# Successive mutations in a minibinder against a DUF5753 domain-containing protein

The target was a DUF5753 domain-containing protein from Actinomycetes.

Target sequence: MRTGADRSAELLEVFRLRSEERLRKECTHEVTAAHDAAPSGPHDDRTQRVLRALRSLPVSGKHIIFSEGPDGPWRVSKIALGMPGNLLLTEQSFGDYEDAMRYIFTARVAALQQN

Starting minibinder: GVVPDPPLGIPLIDILERVVGMNPIVIGKSPKGQAEFLRRHLSKRKLRRLVRALRRARREFIRALRREPTPELRQAIRELQELIDELERVIRRM

Here is the predicted structure of the unmutated complex.
């Protein structure tokens, strides 16, 4: 019963590690600058590929945006499974949603580069 | 502050990023606020895609509740339905 599922999980992990290495190489300063100039877009194909890949990373440890209401302020948090509330709140808070987007992009790239 | 915990928060976060392609954002305990923010930032087509994904997640939670009833799962199912209802209301106005 478990043999096929175990093999599938191992293959998925290998693909994830290879994908992260490719993503790390694509996270250039040019891509960051393009995102910072217009976080909501439109973006060129390279920048859009990086965004899609960052969004496909596992949810554990991801930076998210939290707000008390639909107009902000926009507070950055990290998903921390097993912690009370499953969030680790950060001190980073923004009045402008696009600044929160800029911060999260940079934080996700920095976390990826540490590997 | 009170933020949505799993099971609601994680599915919404995952759906927003993987299905809709936006940064995950949680508006604290305000389905109307969450739906209004999403209306401002998503096309009608993406909102419909979001609703379909939320309905699928709700069905999964109902199945999990049948296996192991917990107050947390019941609350998550209610919160998902409230968000779905608010999203469908805003979609009808578009």
């Amino acid at each position: 019963m478990r043999t096929g599922a175990d093999r599938s999980a191992e293959l998925l992990e290998v693909f994830r590690l290879r994908s992260e290495e490719r993503l790390r190489k694509e996270c250039t300063h040019e891509v960051t600058a393009a995102h910072d100039a217009a976080p909501s877009g439109p973006h060129d194909d390279r920048t859009q590929r990086v965004l899609r890949a960052l969004r496909s990373l596992p949810v554990s440890g991801k930076h998210i945006i939290f707000s008390e209401g639909p107009d902000g302020p926009w507070r950055v948090s990290k998903i921390a499974l097993g912690m009370p509330g499953n969030l680790l709140l950060t001190e980073q808070s923004f009045g402008d949603y696009e600044d929160a987007m800029r911060y999260i992009f940079t934080a996700r790239v920095a976390a990826l580069q540490q590997n | 502050g009170v933020v949505p915990d799993p099971p609601l928060g994680i599915p919404l976060i995952d759906i927003l990023e993987r299905v809709v392609g936006m940064n995950p954002i949680v508006i604290g305990k305000s389905p109307k606020g969450q739906a209004e923010f999403l209306r401002r930032h998503l096309s009608k087509r993406k909102l419909r895609r979001l609703v379909r994904a939320l309905r699928r997640a709700r069905r999964e939670f109902i199945r999990a509740l049948r296996r192991e009833p917990t107050p947390e799962l019941r609350q998550a199912i209610r919160e998902l339905q409230e968000l779905i209802d608010e999203l469908e209301r805003v979609i009808r106005r578009m």

All structures and binding effects here were computed, and only experiments could confirm them.

## Step 1: V26W

Val26, in the binder's second strand, formed backbone hydrogen bonds with target Ile65 and Ser67 and rested against Phe66. Its mutation to tryptophan was predicted to be damaging, so the starting design remained the template, the best design so far and the basis for each comparison.

Trp26 kept those contacts and reached target Leu87, while binder Asp5 gained a hydrogen bond to Asn86. However, binder Ile13, Asp14 and Ile27 lost their packing against target Ile79, Val59 and Pro70, respectively. Accommodating the bulky indole probably disturbed the fit elsewhere.

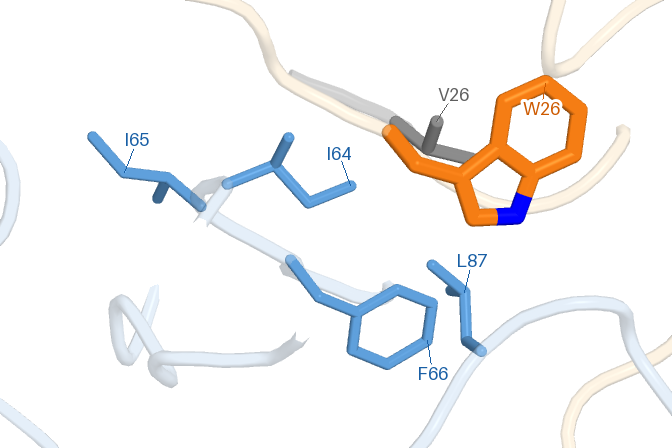
V26W, with the old side chain in gray, the new one in orange and target Ile64, Ile65, Phe66 and Leu87 in blue. Here and below, any dashes link polar atoms that lie close in one sampled model; a bond that most other predictions lack is treated as absent in the text.

## Step 2: D14I

Asp14, in the binder's first helix, lay against Val59 in a target loop. Isoleucine was predicted to be tolerated, without benefit, and the template was kept. Ile14 touched the same valine, suggesting that this contact was too peripheral to reward a hydrophobic partner.

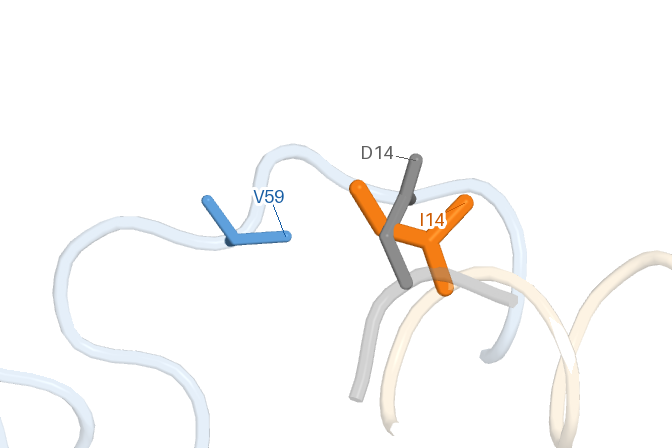
D14I beside target Val59.

## Step 3: I25L

Binder Ile25, in the loop before the second strand, nestled against target Ile65 and Trp74. The leucine variant was expected to be a weaker binder and was set aside. It could not be placed reliably on the target, leaving no contacts to explain the loss. Moving the side-chain branch outward may have spoiled the local fit.

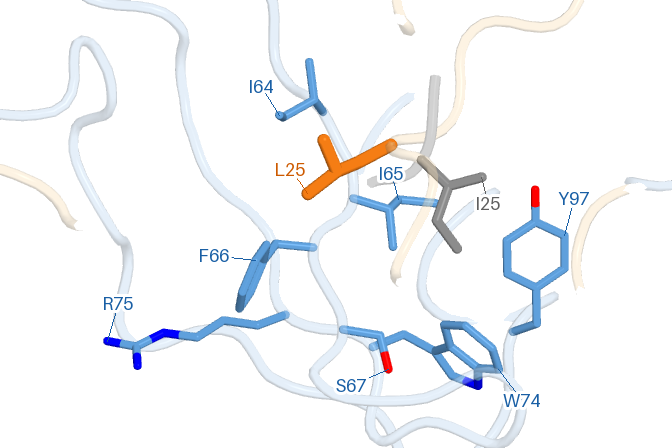
I25L laid onto the template's pose, near target Ile65, Trp74 and Tyr97.

## Step 4: F37N

From the binder's second helix, Phe37 contacted target Pro70, Trp74 and Tyr97. Replacing it with asparagine was predicted to be severely damaging, and phenylalanine stayed. The variant's binding position was uncertain. A small polar amide presumably could not substitute for a broad nonpolar face against the target's proline and aromatic rings.

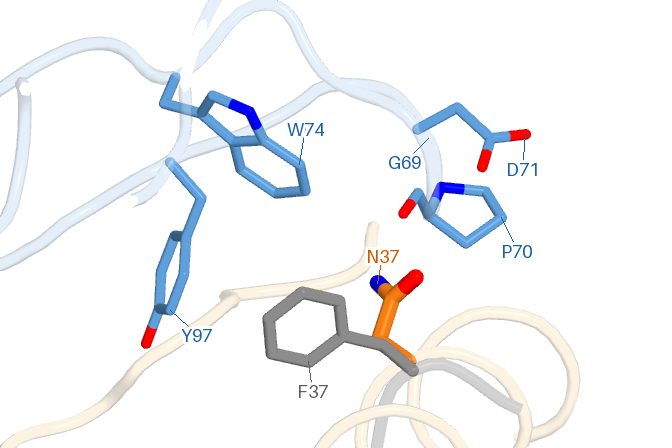
F37N superimposed on the template's pose, with target Pro70, Trp74 and Tyr97.

## Step 5: V26I

This mutation added a methylene group to binder Val26, which touched target Phe66 and paired through its backbone with Ile65 and Ser67. The change was predicted to be neutral and was not adopted. Ile26 preserved these interactions and also met target Ile64. A slightly larger β-branched residue, well suited to a strand, apparently fitted without adding much.

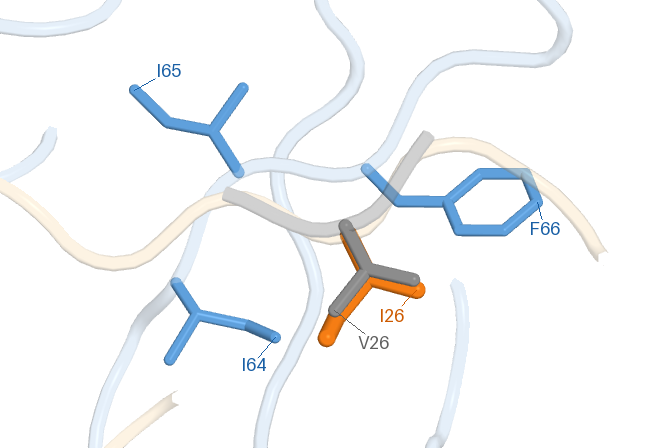
V26I against target Ile64, Ile65 and Phe66.

## Step 6: P6N

Pro6, in a binder loop, only grazed target Asn86. With asparagine there, the design was expected to bind about as well as the template, which was retained. Asn6 found no lasting partner on the target, so the position seemed to contribute little to recognition.

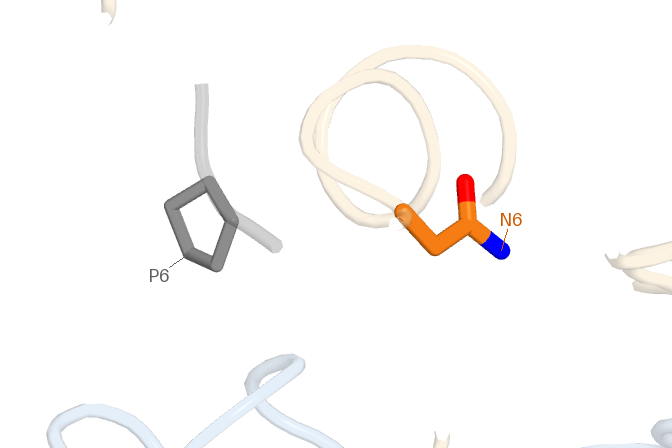
P6N, with the old binder laid onto the new pose and no target residue near enough to be drawn.

## Step 7: D5L

Asp5, just after the binder's first strand, leaned on target Gly85. Leucine was predicted to be advantageous, and this variant became the template.

Leu5 packed against target Gly85, Asn86 and Leu87 and formed a backbone hydrogen bond with Gly85. Nearby, binder Gly1 paired with the backbone of target Leu89, and binder Val2 met Asn86 and Leu88. A nonpolar side chain, cheaper to bury than a carboxylate, probably helped the N-terminal segment settle along this target strand. That apparently outweighed the loss of packing from binder Ile10 to target Leu81 and from Asp14 to Val59, and of the backbone bond from Pro24 to Ile65.

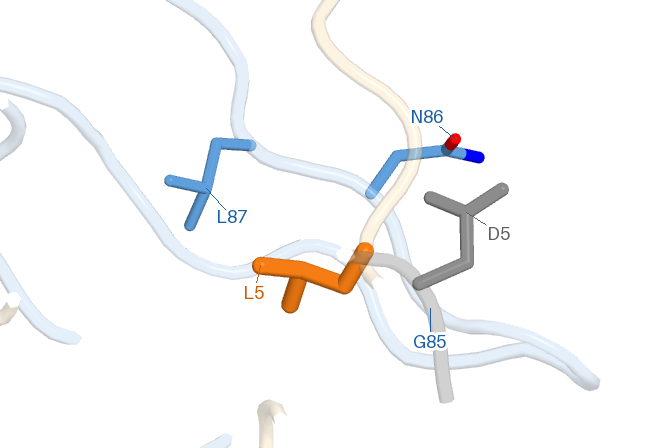
D5L alongside target Gly85, Asn86 and Leu87.

## Step 8: I25A

In the new template, binder Ile25 both touched target Ile65 and hydrogen-bonded to its backbone. Shortening it to alanine was predicted to be tolerated but no better, so isoleucine remained. Ala25 contacted target Ile65 and Trp74, while binder Pro24 and Gly28 gained backbone bonds to Ile65 and Ser67, respectively. This pairing may have compensated for the smaller nonpolar surface.

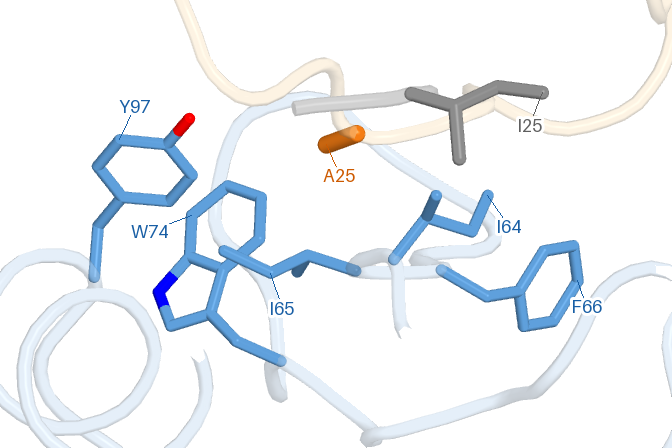
I25A near target Ile65, Trp74 and Tyr97.

## Step 9: G28V

Gly28, at the end of the binder's second strand, made only glancing contact with target Ser67 and Glu68. The valine variant was expected to be a stronger binder, and the template became D5L+G28V.

Val28 rested on target Gly69. Binder Ile10 regained target Leu81, binder Val26 met Ile65, and binder Asn23 hydrogen-bonded to the backbone of Leu51. Meanwhile, binder Val3, Ile10 and Ile13 lost contact with target Phe66, Ile79 and Ile64, respectively. Valine favors an extended backbone far more than glycine does and may have steadied the strand, although such scattered changes left the cause uncertain.

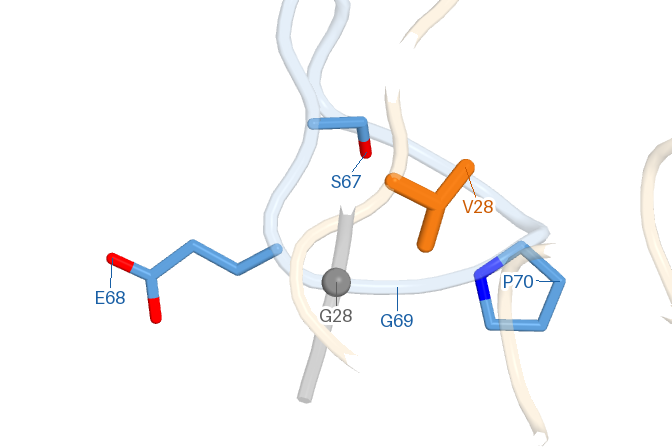
G28V beside target Ser67, Glu68, Gly69 and Pro70.

## Step 10: I10R

Ile10, in the binder's first helix, lay against target loop residues Leu81 and Gly85. Arginine was predicted to be tolerated, leaving the template unchanged. Arg10 merely brushed target Ile79 and Pro84, which suggested that close hydrophobic packing here was dispensable in this template.

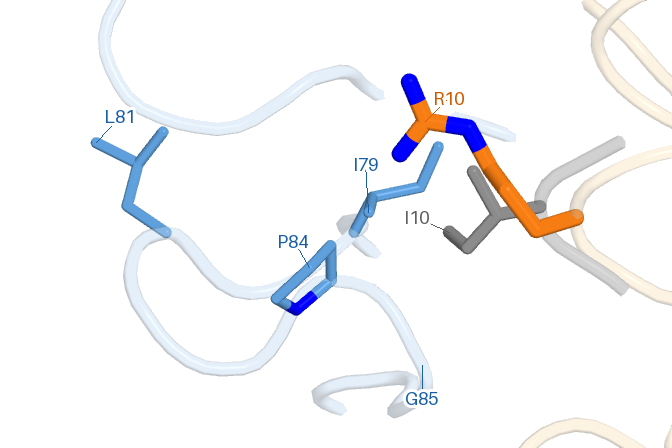
I10R among target Ile79, Leu81, Pro84 and Gly85.

## Step 11: L5Y

Tyrosine replaced binder Leu5, which spanned target Gly85, Asn86 and Leu87. The result was expected to be neither a stronger nor a weaker binder, and leucine was kept. Tyr5 retained the backbone bond to target Gly85 and packed against Phe66 and Leu87, while binder His41 lost contact with target Tyr97. The ring seemingly exchanged one adequate packing arrangement for another.

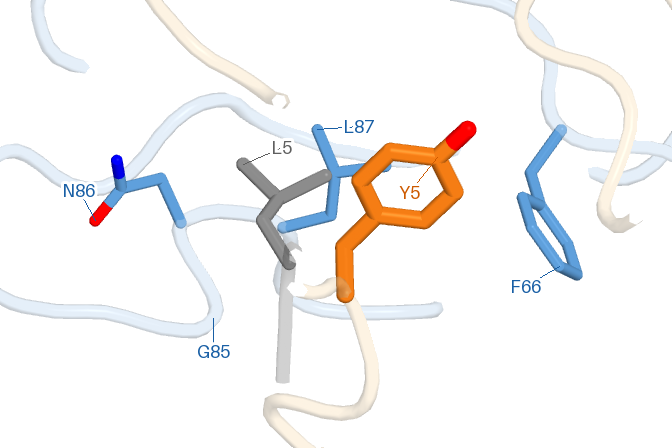
L5Y with target Phe66, Gly85, Asn86 and Leu87.

## Step 12: L5I

Binder Leu5, lying along target Gly85 to Leu87, was next changed to its isomer. This mutation was predicted to be neutral and was not carried forward. Ile5 reproduced both the packing and the backbone bond to Gly85, so the location of the branch appeared unimportant here.

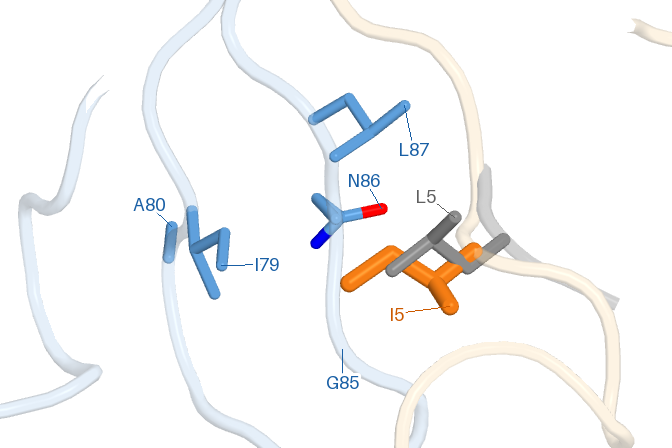
L5I near target Ile79, Gly85, Asn86 and Leu87.

## Step 13: P4D

Pro4, in the binder's first strand, skimmed target Gly85 and Asn86. An aspartate was predicted to be tolerated, with no gain to displace the template. Asp4 touched the same residues just as lightly, probably staying exposed enough for its charge to remain solvated.

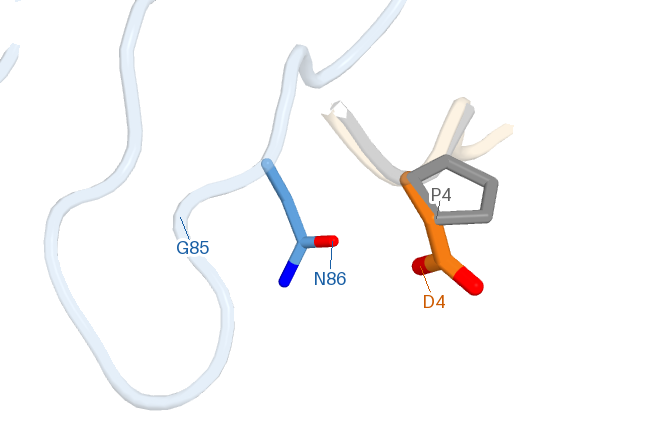
P4D next to target Gly85 and Asn86.

## Step 14: E17W

Glu17, in the binder's first helix, rested against target Arg55 and formed a salt bridge with Lys62. The tryptophan variant was expected to be a comparable binder, and glutamate stayed. Trp17 gave up the salt bridge but covered target Arg55, Ser56 and Val59 and hydrogen-bonded to the Arg55 backbone. These interactions may have roughly repaid the lost charge pairing.

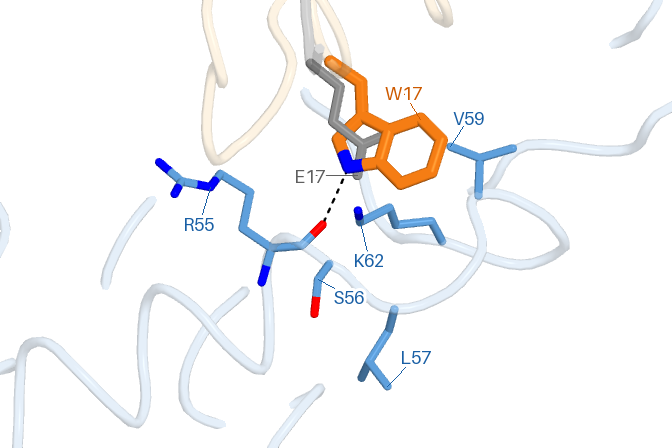
E17W facing target Arg55, Ser56, Val59 and Lys62.

## Step 15: N23D

Binder loop residue Asn23 touched target Arg55 and formed hydrogen bonds with Arg108 and the backbone of Leu51. Conversion to aspartate was predicted to make little difference, so the template stood.

Asp23 still met Arg55 and formed a salt bridge with Arg108, but the bond to Leu51 disappeared, consistent with removal of the amide donor. Binder Ile10, Glu17 and Phe37 also lost packing against target Leu81, Arg55 and Pro70, respectively. The new ion pair and these losses plausibly cancelled.

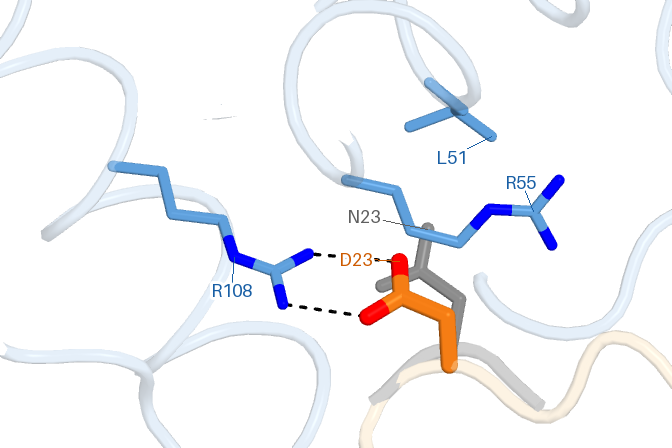
N23D with target Leu51, Arg55 and Arg108.

## Step 16: L5F

Phenylalanine took the place of binder Leu5 against target Gly85, Asn86 and Leu87. It was predicted to be tolerated without improving on the template, which kept leucine. Phe5 preserved those contacts, including the backbone bond, and extended to target Ile64 and Ile79. Since leucine, tyrosine, isoleucine and phenylalanine fared alike, hydrophobic character probably mattered more than exact shape.

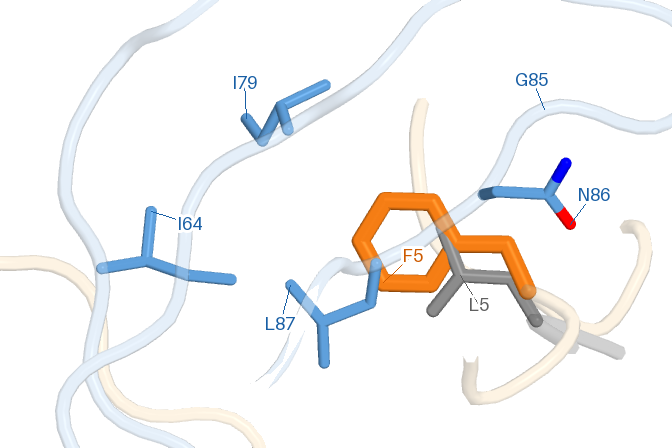
L5F among target Ile64, Ile79, Gly85, Asn86 and Leu87.

## Step 17: I25A

The mutation from step 8 was now made in the template containing Val28, where binder Ile25 packed against target Ile64 and shared a backbone hydrogen bond with Ile65. The variant was expected to be a much stronger binder, making D5L+I25A+G28V the template.

Ala25 kept only the backbone bond. Binder Val3, Ile10 and Ile13, however, recovered the contacts with target Phe66, Ile79 and Ile64 that had been lost with G28V, while binder Asn23 gave up its hydrogen bonds to Leu51 and Arg108. With Val28 present, the larger side chain at position 25 may have held these hydrophobic surfaces apart. The same mutation had been neutral with Gly28, so its predicted benefit depended on G28V.

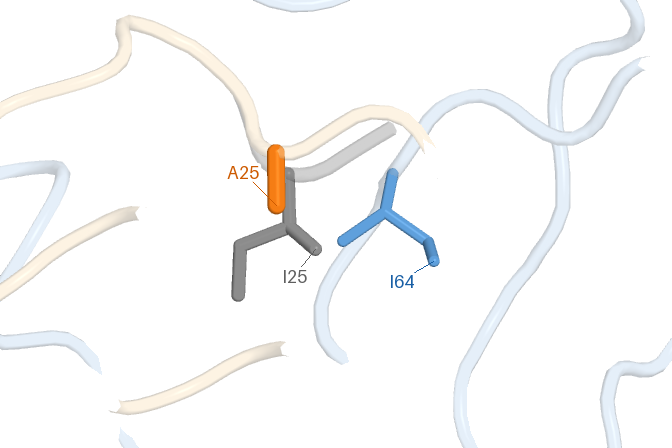
I25A beside target Ile64.

## Step 18: V26A

In this template, binder Val26 sat against target Ile65, Trp74 and Tyr97. Trimming it to alanine was predicted to be damaging, and valine was retained. Ala26 still touched Ile65 and Tyr97 but no longer reached Trp74. New hydrogen bonds, from the binder's Pro24 backbone to target Tyr97 and from binder Arg40 to the backbone of target Pro70, apparently could not make up for an underfilled hydrophobic site.

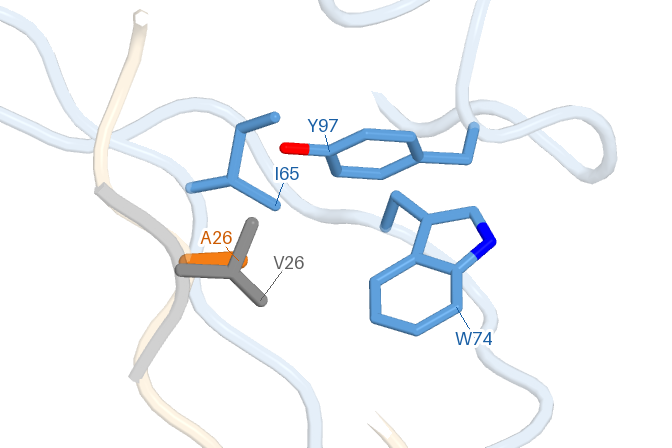
V26A against target Ile65, Trp74 and Tyr97.

## The final design: D5L+I25A+G28V

The best design of the series combined D5L+I25A+G28V and was expected to be a much stronger binder than the starting design.

Final sequence: GVVPLPPLGIPLIDILERVVGMNPAVIVKSPKGQAEFLRRHLSKRKLRRLVRALRRARREFIRALRREPTPELRQAIRELQELIDELERVIRRM

Its interface was modelled with confidence, and its second strand had shifted register by one residue relative to the start. Binder Ile27 now held Val26's original backbone bonds to target Ile65 and Ser67, while Val26 faced Trp74, as Ile25 once had. Binder Lys29 paired with the backbone of target Ser67, and binder Pro24 lay against Ile65, Met101 and Ile104.

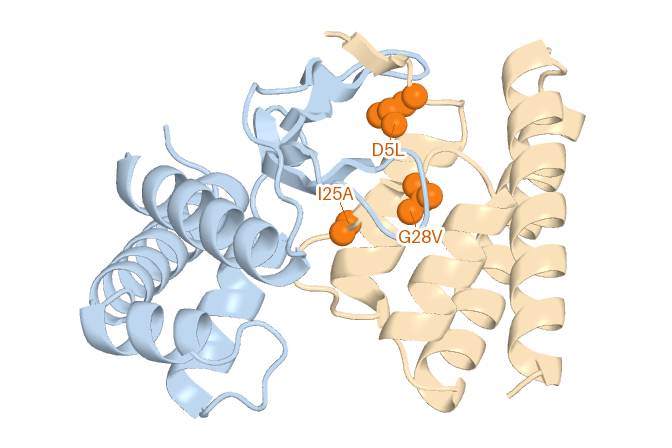
The final complex, with the target in pale blue, the binder in pale orange and the side chains that differ from the start as orange spheres.

## What this target wants from a binder

The predictions favored backbone pairing along target Ile65 to Ser67 and Gly85 to Leu89, supported by nonpolar side chains. At binder position 5, leucine was preferred to aspartate, and isoleucine or an aromatic residue served about equally well. Around the second strand, size mattered more: the favored combination was valine at 28, alanine at 25 and a medium-sized hydrophobic residue such as valine at 26. The phenyl ring at binder position 37, against target Pro70, Trp74 and Tyr97, appeared to be a major anchor.

Binder positions 4, 6, 10, 14, 17 and 23 each accepted the one substitution tried, and an added contact or salt bridge did not by itself ensure stronger predicted binding. The choices to avoid, in the templates where they were tried, were a small polar residue such as asparagine at 37, leucine at 25, and either bulky tryptophan or small alanine at 26. Above all, the predictions favored choosing positions 25 and 28 together, since alanine at the first helped only once valine occupied the second.